Target, the archaeal DNA/RNA-binding protein Alba: MSAQPSSIYIGKKPLLNYVLAAMINFNSGVDTVILKARGNMIGKAVDVARMVIERMLNTVKIEDIKIDSEFIEQEGGGKRRVSTIEITLKHELA

Starting nanobody: QVQLVESGGGLVQAGGSLRLSCAASGFTFKVWRMEWYRQAPGKEREGLAFISSNGHGTRYADSVKGRFTISRDNAKNTVYLQMNSLKPEDTAVYYCNVKLLLPELTLKDYWGQGTQVTVSA

In silico complex, binder last:
């Protein structure tokens, strides 16, 4: 069997949209969800992770947190560095 | 109403096999993952296995890995647990479980009444 993780990119939609997406993945049987965010969305990714864990009745844990940076293109040319996060959530047998 | 009904339990000698069934109704079975648990007297309920909605993703507790196999038949709304090489420590009440996501983004557990498995030495 192939256990492909689902990636959810955190953006400007309401917080609960991302929580719902993660919970739907886990309830269908996906065992790994990766929350990805950058810049000012990083705090929101942490909020999504914590809400998913609470709402999944402690059947989901944070397996890994990866922080890094990347360059993004600015309007008018040039680049700026932004912080990135990947939060790996893993379903476990309770 | 959600119903889960386990069957197939009984008395079996060590080294033997049993196949448990769980008939499900009252929800859209084919879109939800299913799980098996057991509870021995004086012990906490322990998760044994789960199976993804399409039947291809499975995971097992270390205590049963290699001996138990979870499967499902979405046409019959039934999940199975094939138990081989049974040991006296497998003696327990076996439960199937579904965790449904309710409209409030609230996860709710549903359990069957359980089926007794007794493994004699």

The site on Alba included a largely hydrophobic helical surface (L16, L20, M23, N27), a stretch from R55 to L57, and nearby loop and strand residues such as G29, D31, H91 and L93. Numbering is sequential along each chain and follows no antibody scheme. All structures and changes in binding were predicted computationally, and none was confirmed by measurement.

The first design made the swap L48S at a framework leucine that only grazed target L93. Engineered into the starting nanobody, it was predicted to preserve binding. Serine made the same marginal contact, suggesting that little depended on this side chain, and L48 stayed.

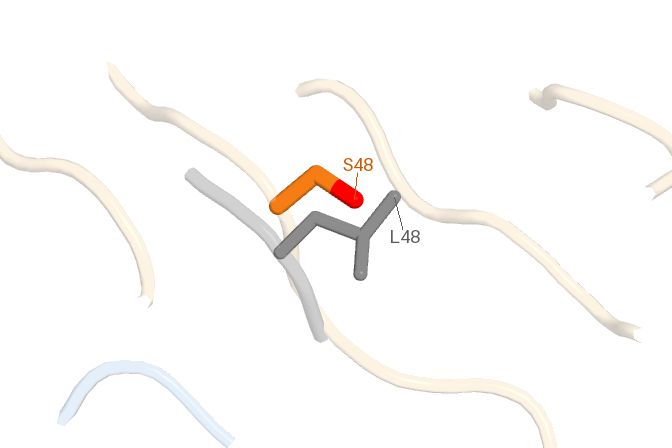
L48S is shown with the old side chain in gray and the new in orange, while blue marks target residues in close-ups that include them. Here and below, any dashes link polar atoms that lie close in one sampled model; the discussion ignores those that don't recur across predictions.

E104F changed a CDR3 glutamate whose backbone hydrogen-bonded to target R55. In the model it seemed favorable to binding, and this became the best design so far. The backbone bond persisted, and binder L105 gained contact with target V19. Phenylalanine made no packing contact of its own, so it may have acted by settling the loop.

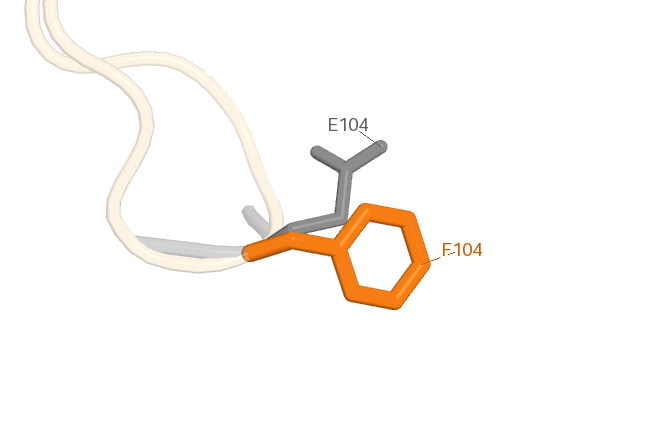
The close-up shows E104F in the binder.

F29G removed a CDR1 ring that had no stable contact with Alba. Affinity was estimated to be higher than that of the best design so far, and the swap was kept. The binder shifted: its W32 gained packing against target M23 and I24 and a backbone hydrogen bond to N27, while its R33 lost bonds to the backbone of target F26 and N27 and contact with target G29. Glycine perhaps freed CDR1 to seat the tryptophan on the helix.

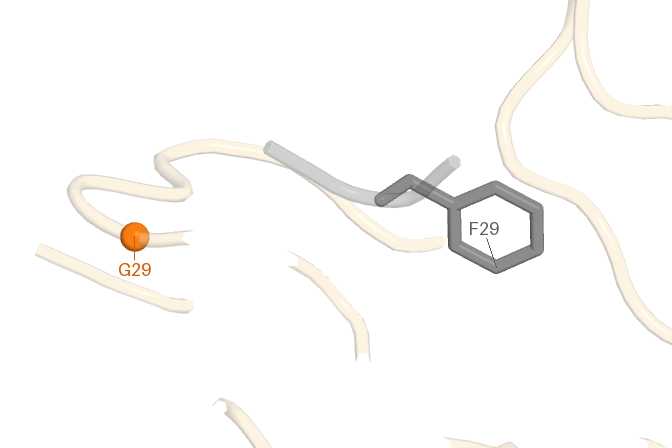
F29G is shown with the old binder superimposed on the new pose.

F50D put an acid in place of a CDR2 ring that lay against target N27, H91 and L93. For this binder, the swap was predicted to hinder binding, and it was dropped. Aspartate hardly reached L93. Binder R33 and S52 gained hydrogen bonds to target N27, but binder W32 lost its bonds to N27 and its contact with I24. The new polar contacts apparently could not make up for these losses.

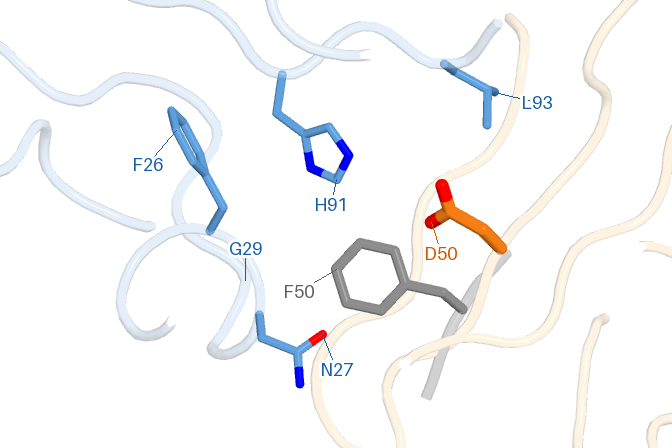
F50D is shown with target F26, N27, G29, H91 and L93.

F104S replaced the CDR3 phenylalanine, whose only contact was its backbone bond to target R55. Engineered into the best design so far, it was predicted to loosen binding, so F104 stayed. Serine kept the bond, but binder L105 came away from target L16, V19 and L20. This suggested that a hydrophobic residue at 104 helped position its neighbor.

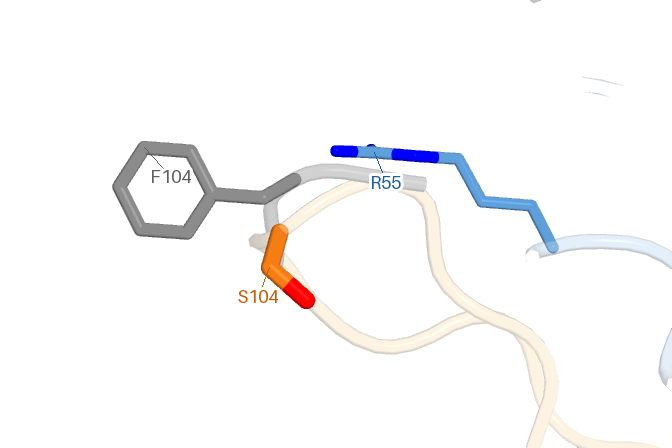
F104S is shown beside target R55.

F50W/S52V enlarged two CDR2 residues: F50 rested on target N27, H91 and L93, and S52 brushed N27. In the model the pair seemed highly unfavorable to binding, and it was discarded. W50 kept those contacts and added target G29, V52 and binder R33 engaged N27, and binder D109 met target L57. These gains did not explain the drop, and neither swap could be blamed alone.

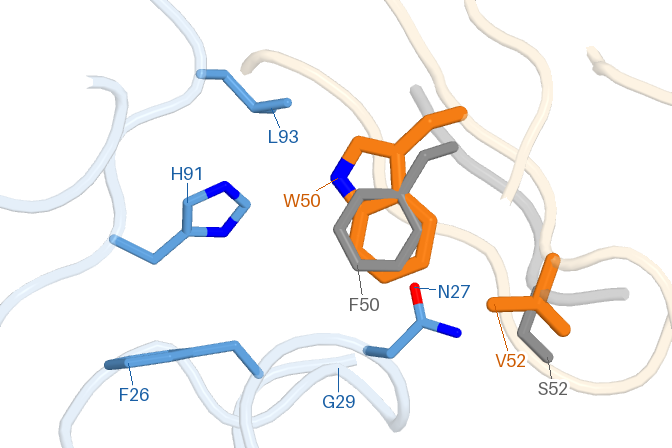
F50W/S52V is shown with target F26, N27, G29, H91 and L93.

A49L enlarged a framework alanine that lightly touched target L93. Estimated affinity was close to that of the best design so far, which kept A49. Leucine had no lasting contact with Alba, so the lost touch probably mattered little.

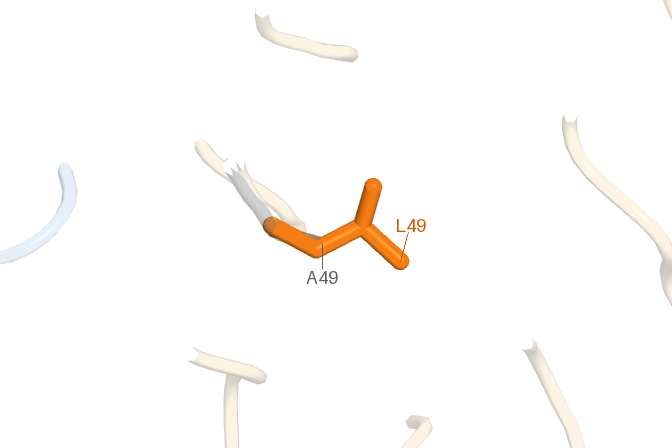
The close-up shows A49L in the binder.

L105F changed a CDR3 leucine that nestled among target L16, V19, L20 and M23 and hydrogen-bonded through its backbone to R55. The swap was computed to hinder binding and was not kept. Phenylalanine still met L16, L20 and M23 but lost V19 and the R55 bond. A flat, rigid ring probably fitted this patch less well than a branched aliphatic chain.

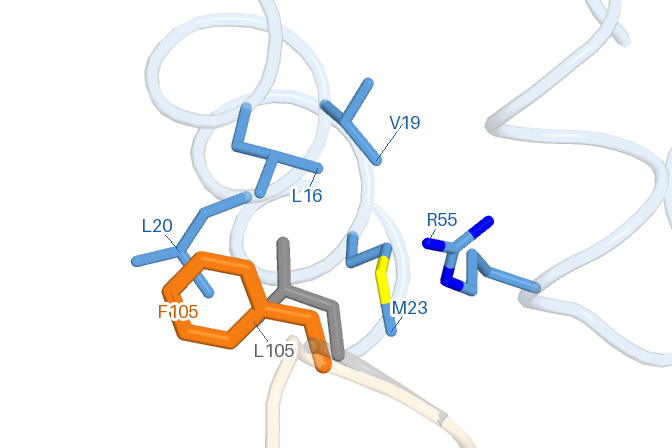
L105F is shown with target L16, V19, L20, M23 and R55.

T106I replaced a CDR3 threonine that only skimmed target R55. Built into the best design so far, it was predicted to tighten binding and was carried forward. Isoleucine packed against R55, plausibly using the nonpolar stretch of the arginine side chain.

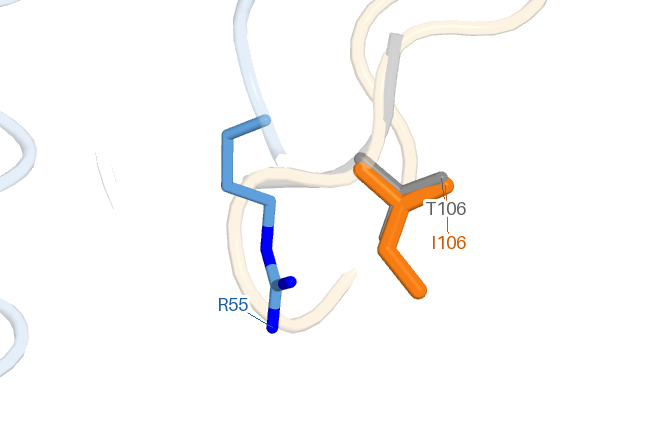
T106I is shown beside target R55.

K30Y changed a CDR1 lysine with no persistent target contact. It seemed inconsequential for modelled binding, and K30 stayed. Tyrosine found no partner on Alba either, the likely reason for the lack of effect.

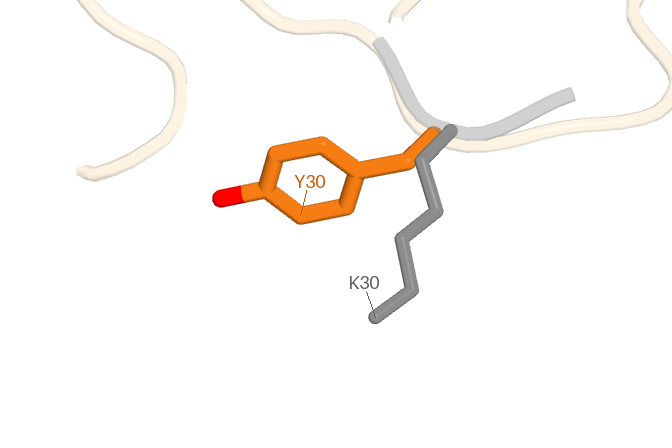
The close-up shows K30Y in the binder.

I106E/L107Q made two CDR3 residues polar: I106 lay against target R55, and L107 against target M23 and L57. Affinity was estimated to be far lower than that of the best design so far, and the pair was rejected. Both new side chains kept those partners, and Q107 added a hydrogen bond to the R55 backbone, while binder W32 lost one to target N27. Burying polar groups against nonpolar surface probably cost more than the new bond returned, though the two swaps were not tested separately.

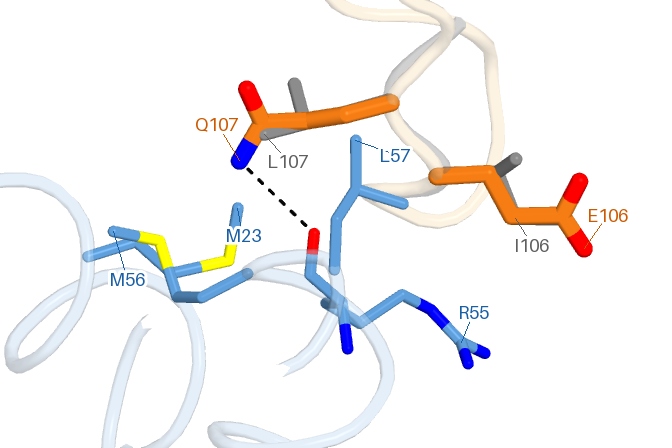
I106E/L107Q is shown with target M23, R55, M56 and L57.

S53G/D109S changed a CDR2 serine that by then had no stable target contact and a CDR3 aspartate at the edge of target L57. Together the swaps were predicted to help binding, and both were kept. G53 just reached target N27, and S109 made no regular contact. Extra loop freedom or removal of a charge near L57 may have helped, but the contacts did not show why, or which swap mattered.

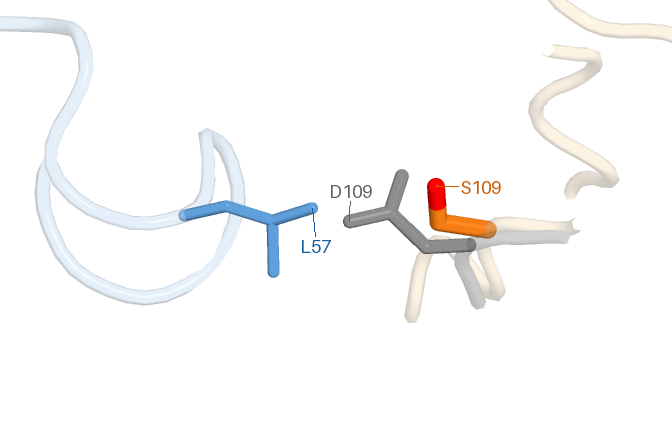
D109S is shown beside target L57.

K99Y replaced a CDR3 lysine that leaned on target L57. Introduced into the best design so far, it was expected to loosen binding, so K99 stayed. Tyrosine still met L57, while binder S52 gained contact with target N27, and binder R59 and L105 gained hydrogen bonds to target V30 and R55, respectively. The contacts left the decline unexplained.

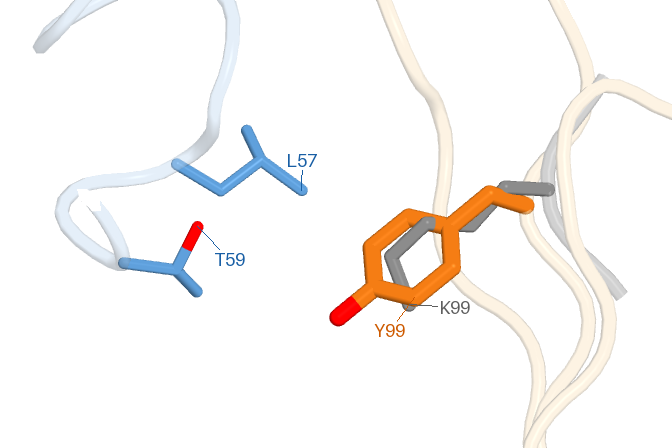
K99Y is shown with target L57 and T59.

L48I revisited the framework leucine on the fringe of target L93. It appeared inconsequential for predicted binding and was not adopted. Isoleucine grazed L93 just as leucine and serine had, consistent with a tolerant, peripheral position.

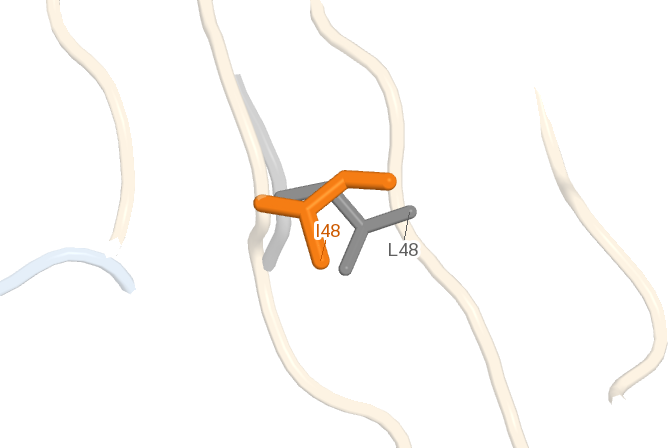
The close-up shows L48I in the binder.

F50V shrank the CDR2 residue that at this stage rested on target N27 and L93. Estimated affinity fell below that of the best design so far, and F50 was retained. Valine held L93 but not N27, and binder W32 lost a hydrogen bond to N27, although binder R33 and L105 gained bonds to target N27 and R55, respectively. Valine was probably too short to span both of the ring's partners.

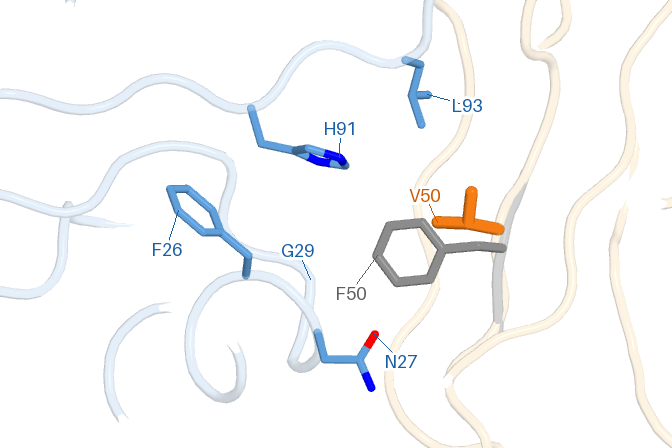
F50V is shown with target F26, N27, G29, H91 and L93.

F104L put an aliphatic side chain on the CDR3 residue whose backbone bonded to target R55. For this binder it was computed to be binding-neutral, and F104 stayed. The bond was unchanged. Since leucine matched phenylalanine while glutamate and serine fared worse, hydrophobic bulk seemed to matter more than aromaticity.

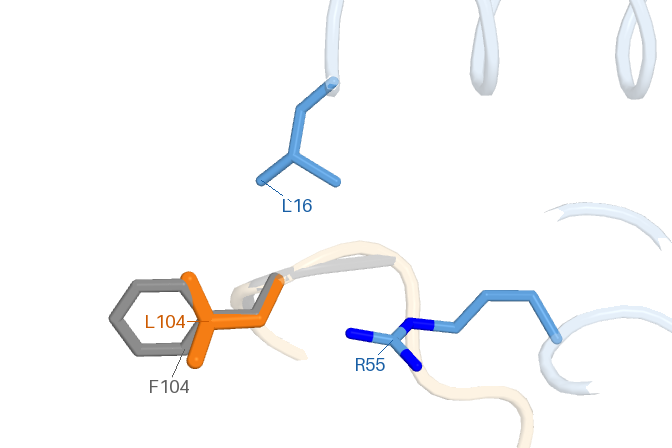
F104L is shown with target L16 and R55.

G47N/L105P changed a framework glycine that shared a backbone hydrogen bond with target A94, and the CDR3 leucine that contacted target L16, V19, L20, M23 and R55. Engineered into the best design so far, the pair was predicted to loosen binding and was dropped. N47 lay against target L93 and A94 without the backbone bond. P105 packed only against L20 and M23, though its backbone bonded to R55, and binder R33 gained a bond to target N27. Either the lost A94 bond or the reduced hydrophobic coverage could have been responsible.

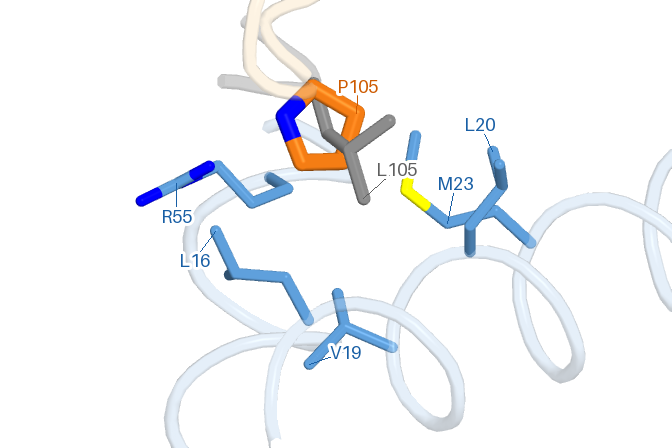
L105P is shown with target L16, V19, L20, M23 and R55.

The best design overall carried F29G/S53G/E104F/T106I/D109S: QVQLVESGGGLVQAGGSLRLSCAASGFTGKVWRMEWYRQAPGKEREGLAFISGNGHGTRYADSVKGRFTISRDNAKNTVYLQMNSLKPEDTAVYYCNVKLLLPFLILKSYWGQGTQVTVSA

It was predicted to bind far better than the starting nanobody, and its interface was modelled with confidence.

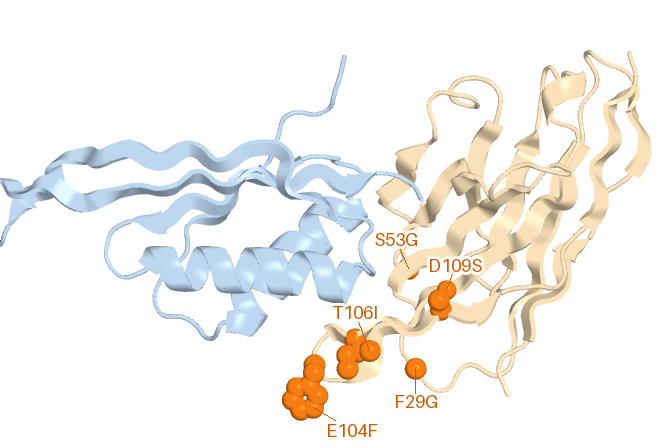
The final complex is shown with Alba in pale blue, the binder in pale orange, and side chains that differ from the start as orange spheres.

Overall, the predictions favored a hydrophobic CDR3 segment. Binder L105 covered target L16, V19, L20 and M23, binder I106 lay against target R55, and binder L107 met target M23, with phenylalanine or leucine at 104 in apparent support. Binder W32 sat on target M23, I24 and N27 once binder position 29 was glycine, and phenylalanine at 50 bridged target N27 and L93. Binder G47 bonded to the backbone of target A94, binder R59 engaged target D31 and H91, and lysine was preferred to tyrosine at binder position 99, beside target L57. Small residues at binder positions 53 and 109 were favored as a pair.

The predictions argued against aspartate or valine at binder position 50, glutamate or serine at 104, and phenylalanine at 105, as well as the pairs F50W/S52V, I106E/L107Q and G47N/L105P. Added hydrogen bonds were a poor guide, since several designs gained them and still fared worse. Well-fitted nonpolar packing appeared to count for more on this face of Alba.